The target is a winged helix-turn-helix transcriptional regulator from Amycolatopsis, possibly a single domain of it: MTNKPDDLLGYVYEWLADQLTERIKSGDLPPMAPLPAERNLAAAYGVSLGTARHATRVLRKRGLVITVRSKGTYVAPQEPDQQ

The starting binder is a 120-residue nanobody (VHH): EVQLVESGGGLVQAGGSLRLSCAASGFTLSSADTTWYRQAPGKEREWVAAIESDGSTYYADSVKGRFTISRDNSKNTVYLQMNSLKPEDTAVYYCNVDKTVNGRVVKDYWGQGTQVTVSS

Backbone model:
């Protein structure tokens, strides 16, 4: 479980978005893997529900996740021709 | 053509209130998530509040309990009610909407911003 650093200089939601971005890039969260529900994500990182929701929106704007209605949010698929 | 027009900014004393409006044309706000951001001189743009298409609202920790976001679908307008204003709330406030296709953000739209100045 990873908590916000005590000496964070920027916004908590950007920190969380960056944490999740690094996990996606490293393969800890592989393509098509589900993200935890926002409530569980908030608990895991020690942030408010609103912070977790906005961080997820940031990931979506970065193109790193997709939201499928009634199913949830998933790591976006890799493009096949990028092999 | 999609346009977002913010209004309602101004000069107010600390402890006061303002209501910002974000009126949309060419786009139906009830079909999208709408977000307020703010940017003070020399600082990065900061998320403030969001209202989702289903009406769910959520707030940055710095404004929770003081600001309320709402939407009037008949006027295609989103509001930000700002109470108990502090000098650190001074910023240009922007509304932003995301156009989503198949769960992906394909484009977003920004308004021009409205200045809020809170004097001590």

Residues are numbered sequentially along each chain, not by an antibody scheme. All structures and binding effects here are computed, and only experiments could confirm them.

The site centers on a positively charged helical face of the target, carrying R53, H54, R57, R60 and K61. At the start, binder D33, D98 and D108 form salt bridges with target R57 or K61, while binder Y37, W47 and Y58 gather around target H54. On one side, the binder's CDR3 loop meets a target strand at I66 and T67. On the other, its framework reaches target Y11 and Y13.

Each trial mutates the parent, meaning the best design so far, and is compared with it.

Trial 1. What does K99E/K107E do in the binder's CDR3?

Result: Predicted binding is essentially unchanged, and the parent stays. Neither position makes a lasting contact with the target, as lysine or as glutamate. Added negative charge might seem suited to a basic site, but these glutamates find no partner.

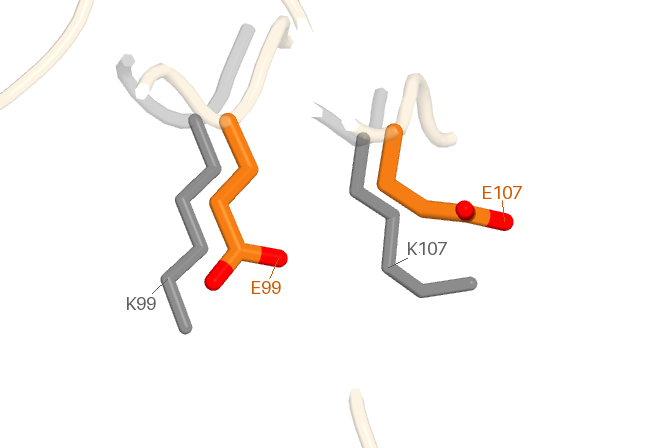
K99E/K107E, with no target residue near enough to draw; close-ups show old side chains in gray, new ones in orange and target residues in blue. Only one of the repeated predictions is pictured each time, with dashes for its possible hydrogen bonds; the text counts only contacts that most of the models share.

Trial 2. How does Y58N, in CDR2, affect the complex?

Result: It is predicted to stabilize the complex and becomes the parent. The tyrosine lay against target G50, R53 and H54, whereas the asparagine packs only against R53. A small polar amide may fit beside this helix more easily than a bulky ring, although the contacts alone do not explain the gain.

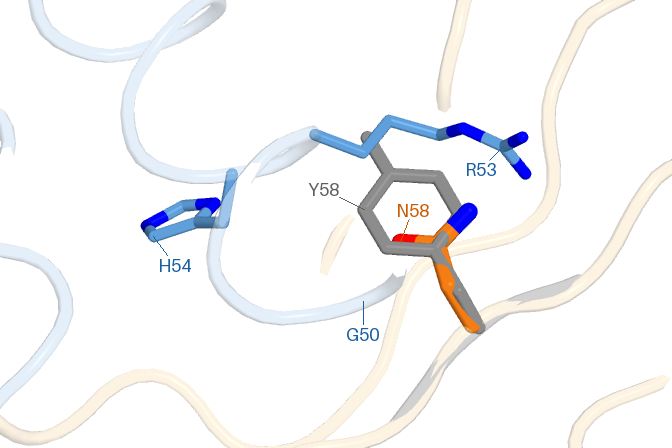
Y58N with target G50, R53 and H54.

Trial 3. What follows from D98E in CDR3?

Result: The variant is a much poorer predicted binder and is set aside. In the parent, D98 rests against target K61 and forms a salt bridge with it. Glutamate keeps the charge and adds one methylene, yet no reliable binding arrangement emerges. The extra reach may be hard to accommodate among this parent's side chains.

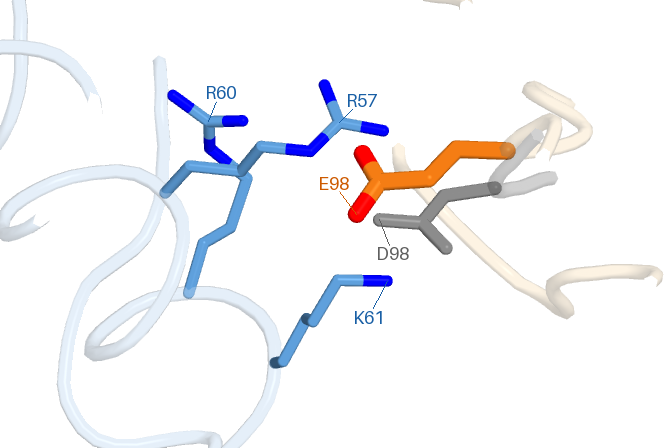
D98E overlaid on the parent's pose, with target R57, R60 and K61.

Trial 4. How does the CDR3 mutation V105I fare?

Result: It is predicted to weaken binding sharply, so valine stays. V105 packs against target R60. Isoleucine is similarly branched and hydrophobic, with one more carbon, but the variant cannot be placed on the target with confidence. The contacts give no clear reason.

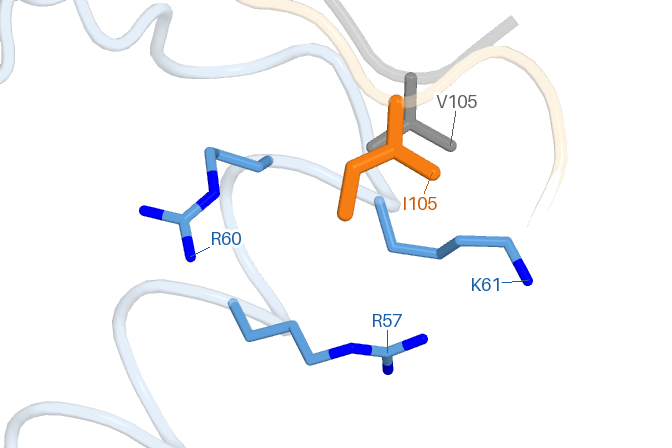
V105I with target R57, R60 and K61.

Trial 5. What happens when T57D/D98E alters CDR2 and CDR3 together?

Result: The pair is predicted to destabilize the complex greatly and is dropped. Binder T57 only grazes target R53, while D98 pairs with target K61. An aspartate near R53 could in principle add a salt bridge, but no dependable complex forms. Since D98E is already costly alone, the effect of T57D remains unknown.

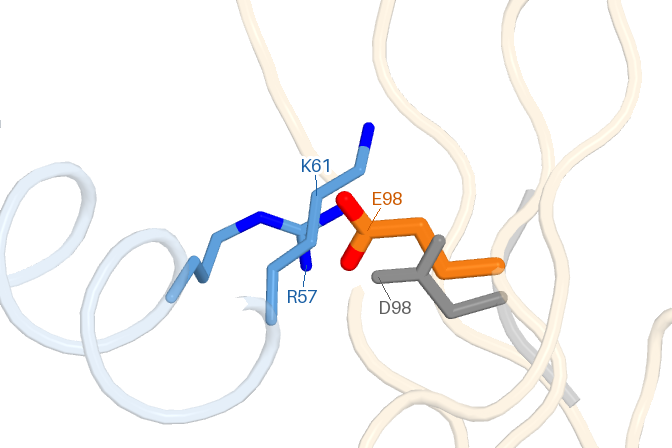
The D98E mutation of T57D/D98E, with target R57 and K61.

Trial 6. What is the effect of G103D in CDR3?

Result: Predicted binding is far weaker, and glycine is kept. G103 makes a backbone-to-backbone hydrogen bond with T67 in the target's strand, and the variant has no well-defined pose. Glycine allows backbone angles that other residues find difficult, which may be what this contact requires.

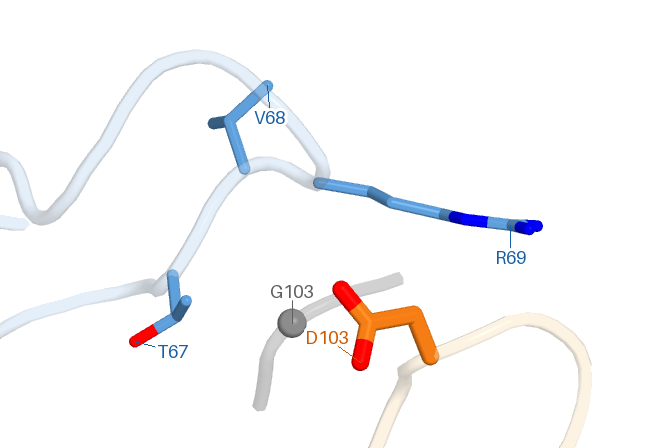
G103D overlaid on the parent's pose, with target T67, V68 and R69.

Trial 7. What does the combination D98E/V105I give?

Result: It gives a far poorer predicted binder, leaving the parent in place. D98 and V105 contact the neighboring target residues K61 and R60, respectively. Lengthening both leaves the binder's position uncertain, just as lengthening either one does. Neither mutation compensates for the other in this parent.

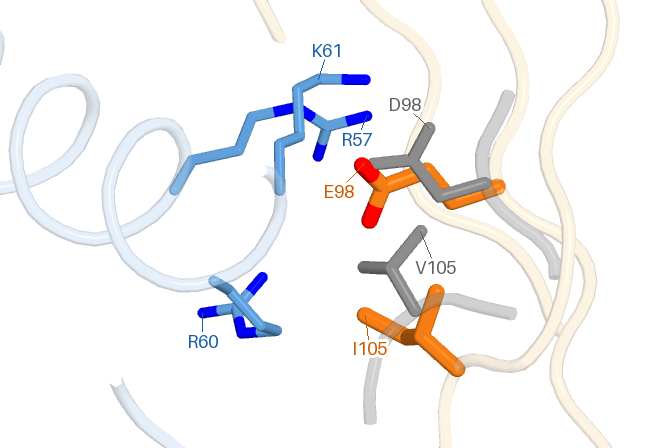
D98E/V105I overlaid on the parent's pose, with target R57, R60 and K61.

Trial 8. How does L29V/N58D, spanning CDR1 and CDR2, compare?

Result: These mutations are predicted to weaken binding greatly and are not kept. Binder L29 has no persistent target contact, and N58 packs against target R53. Aspartate would complement that arginine's charge, yet no convincing pose appears. Losing the amide's hydrogen-bond donor could matter, as could a change in CDR1's shape, and this trial cannot separate the two.

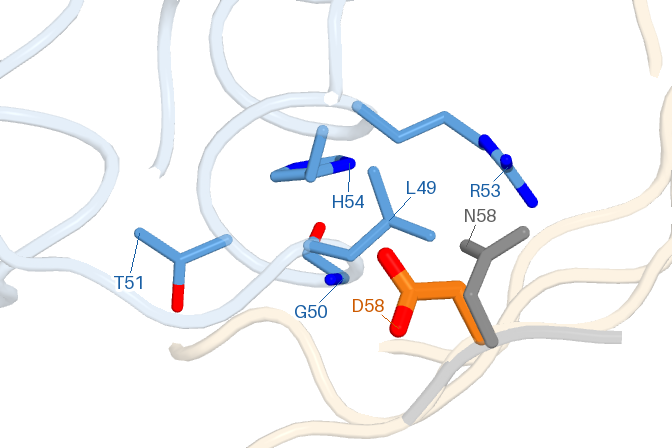
The N58D mutation overlaid on the parent's pose, with target L49, G50, T51, R53 and H54.

Trial 9. What does R104I do in CDR3?

Result: It is predicted to destabilize the complex severely, so arginine remains. R104 packs against target I66. The isoleucine hardly reaches that residue, and the binder shifts on the target. Arginine's long side chain probably supplies a packing surface that a shorter, branched one cannot, even though the partner is hydrophobic.

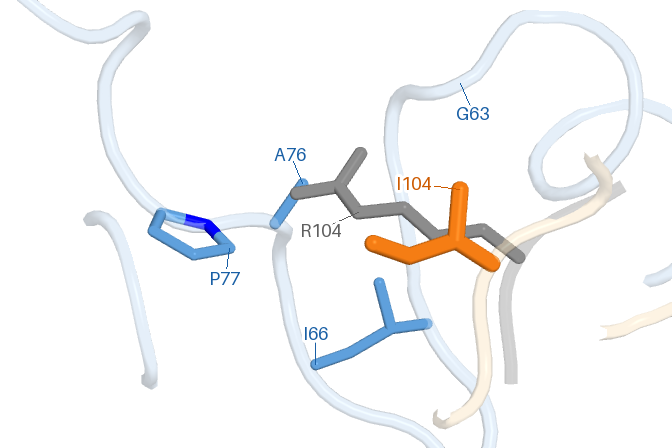
R104I with target G63, I66, A76 and P77.

Trial 10. What comes of D33L/S56Y, in CDR1 and CDR2?

Result: The variant is a much poorer predicted binder and is discarded. Binder D33 forms a salt bridge with target R57, while S56 has no regular contact. With both replaced, no reliable pose is found. Leucine cannot make the salt bridge, a plausible cause, but the bulky tyrosine may also contribute.

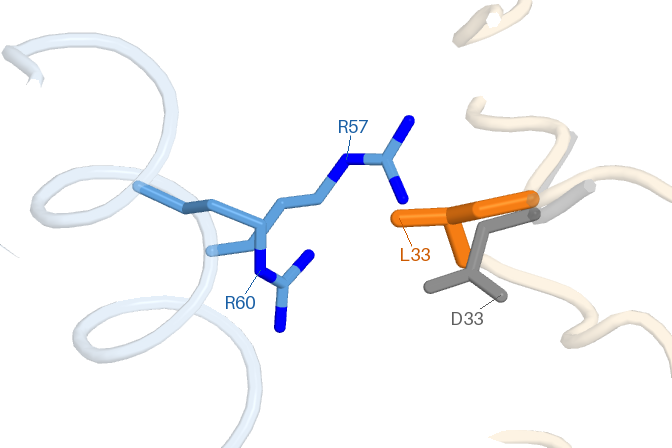
The D33L mutation overlaid on the parent's pose, with target R57 and R60.

Trial 11. How does the binder respond to G103N?

Result: The mutation is predicted to weaken binding substantially and is left behind. The backbone hydrogen bond to target T67 disappears. N103 packs against target I66 instead, and binder R104 loses its own contact there. A new salt bridge between binder D33 and target R60 does not make up the difference. Both substitutions at 103 suggest that this loop fits best without a side chain there.

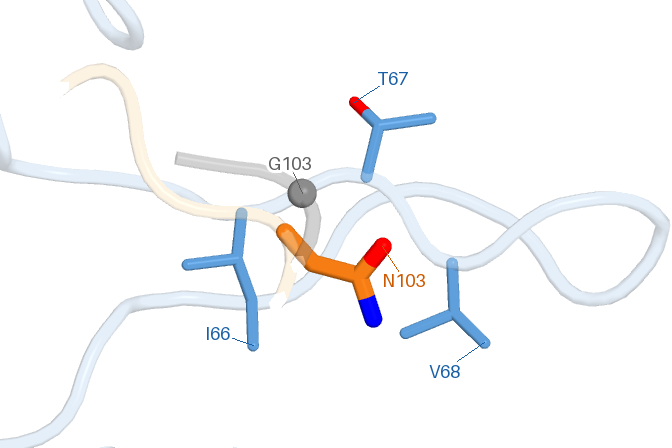
G103N with target I66, T67 and V68.

Trial 12. What does D108N change in CDR3?

Result: Predicted binding becomes much weaker, and the parent stands. D108 only brushes target K61 in this parent, though the two form a salt bridge in the starting design. Asparagine preserves the size but removes the charge, and the binder's placement becomes uncertain. Even a loose electrostatic pairing may matter here.

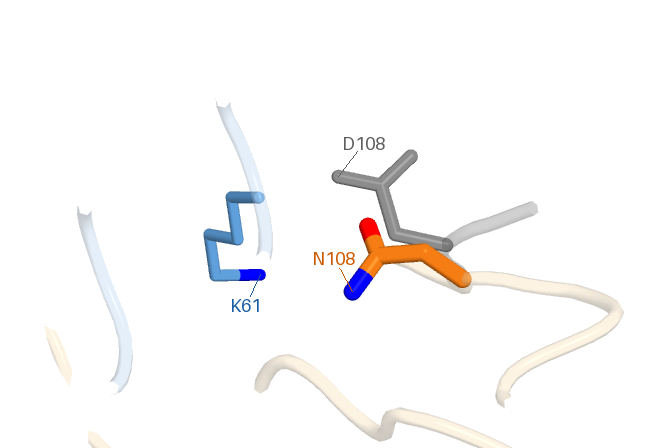
D108N overlaid on the parent's pose, with target K61.

Trial 13. And what about D108M?

Result: This variant is also a far poorer predicted binder, so aspartate stays. Methionine puts a flexible nonpolar chain in place of the acid near target K61, and no trustworthy pose results. Both replacements remove the negative charge, which points to that charge as the useful feature.

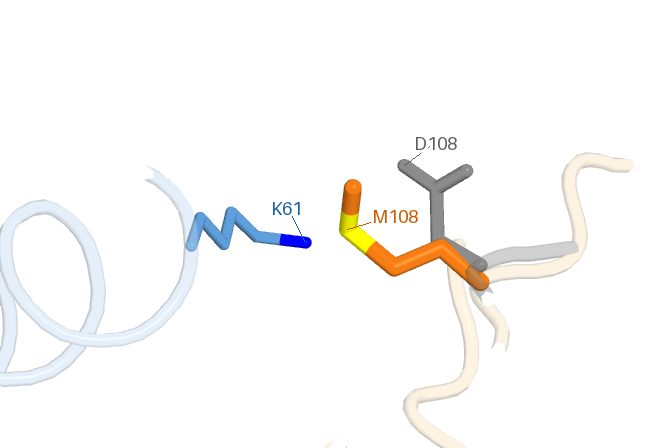
D108M overlaid on the parent's pose, with target K61.

Trial 14. How does D98Q fare?

Result: It is predicted to destabilize the complex markedly and is not adopted. Glutamine can form hydrogen bonds but cannot reproduce the salt bridge from D98 to target K61, and the variant finds no settled position. It differs in both charge and length, so the loss cannot be assigned to charge alone.

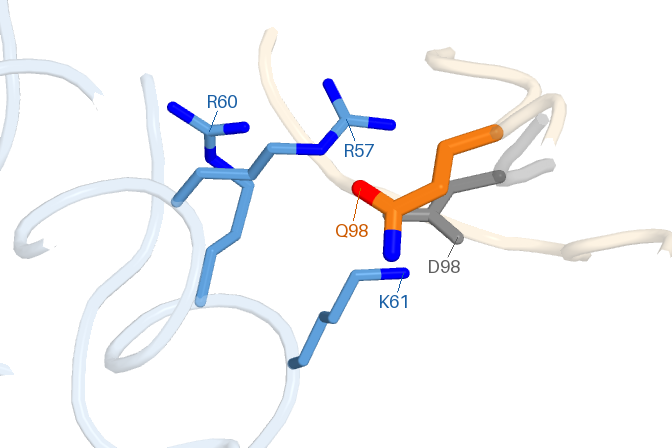
D98Q overlaid on the parent's pose, with target R57, R60 and K61.

Trial 15. What does T35I/D98E do across CDR1 and CDR3?

Result: The pair is predicted to strengthen binding and joins Y58N in the new parent. Binder T35 only skimmed target H54 and R57, whereas I35 packs against R57. D98 engaged only target K61, but E98 packs against both R57 and K61 and forms a salt bridge with each.

D98E without T35I is strongly disfavored, so the neighborhood matters. Isoleucine may hold the arginine where the longer glutamate can reach it. T35I is not tested alone, so its independent effect is unknown.

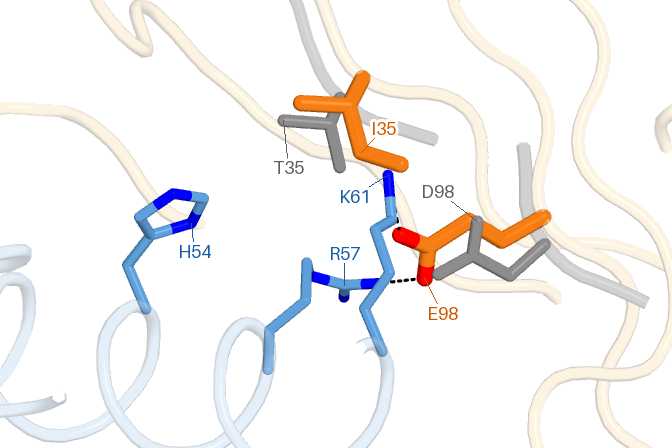
T35I/D98E with target H54, R57 and K61.

Trial 16. What is the effect of T100S in CDR3?

Result: It is predicted to weaken binding considerably, and threonine is retained. Neither side chain makes sustained contact with the target, but binder E98 loses its packing against target R57. The effect is probably indirect, with threonine's methyl group helping to shape the loop that presents E98.

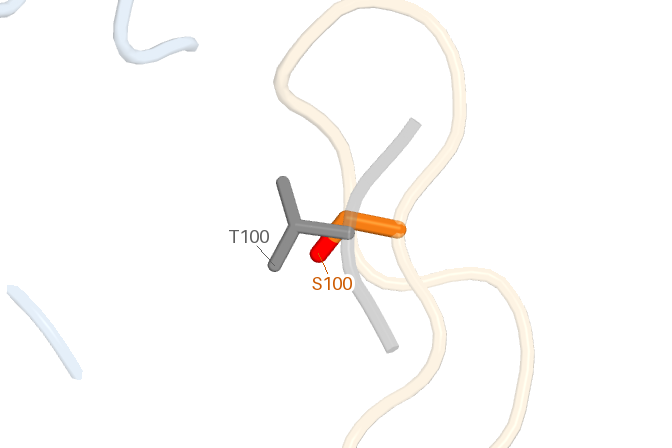
T100S, with no target residue near enough to draw.

Trial 17. How does V105I fare in the parent carrying T35I/Y58N/D98E?

Result: It is predicted to stabilize the complex and is kept. Valine packed only against target R60, while isoleucine covers both R60 and K61. Binder E98 gives up its packing against K61 but keeps the salt bridge. V105I is strongly disfavored in trials 4 and 7, and the variant in trial 7 differs from this one only by lacking T35I. This suggests that I35 organizes the interface so that both longer side chains fit.

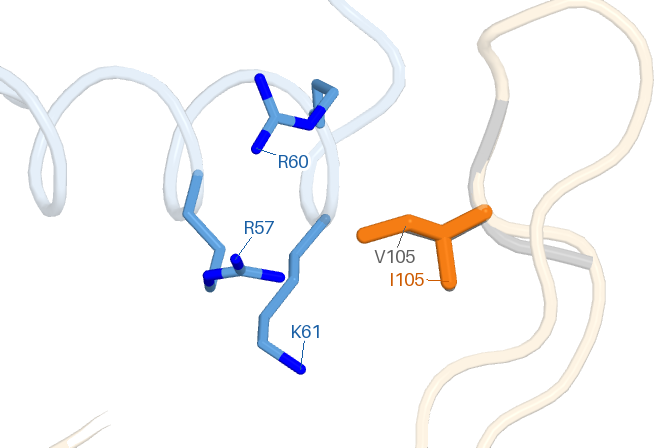
V105I with target R57, R60 and K61.

The best design overall carries T35I/Y58N/D98E/V105I. It is a far better predicted binder than the starting nanobody, with moderate confidence in the modelled interface.

Final sequence: EVQLVESGGGLVQAGGSLRLSCAASGFTLSSADTIWYRQAPGKEREWVAAIESDGSTNYADSVKGRFTISRDNSKNTVYLQMNSLKPEDTAVYYCNVEKTVNGRIVKDYWGQGTQVTVSS

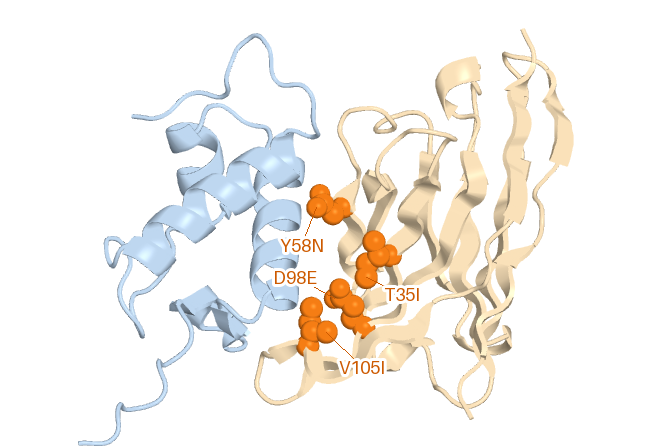
The final complex, with the target in pale blue, the binder in pale orange and side chains that differ from the start as orange spheres.

For this target, the predictions favor acidic side chains placed against the basic helix and supported by nonpolar packing. Binder D33 pairs with target R57, D108 with K61, and E98 with both. Binder I35 packs against target R57, and I105 against R60 and K61. The longer residues at 98 and 105 are favored only with I35 present.

Near target R53, the predictions favor a small amide at binder position 58. In the final model, N58 packs against target G50 and R53 and hydrogen-bonds to the G50 backbone. Binder E52 forms salt bridges with target R53 and R57, and binder S56 hydrogen-bonds to R53. At the target's strand, the preference is for glycine at binder 103, bonding to the T67 backbone, and a long arginine at 104, lying against I66.

The framework supplies further contacts that no trial tests. Binder Y37 and W47 pack against target H54, with W47 also reaching Y13 and G50. Binder E44 and E46 meet target Y11, and binder D61 hydrogen-bonds to target S48 and T51.

The predictions argue against neutralizing binder 98 or 108, adding a side chain at 103, shortening 104 to isoleucine or trimming T100 to serine. Extra negative charge at 99 and 107, away from the contact surface, brings no predicted gain.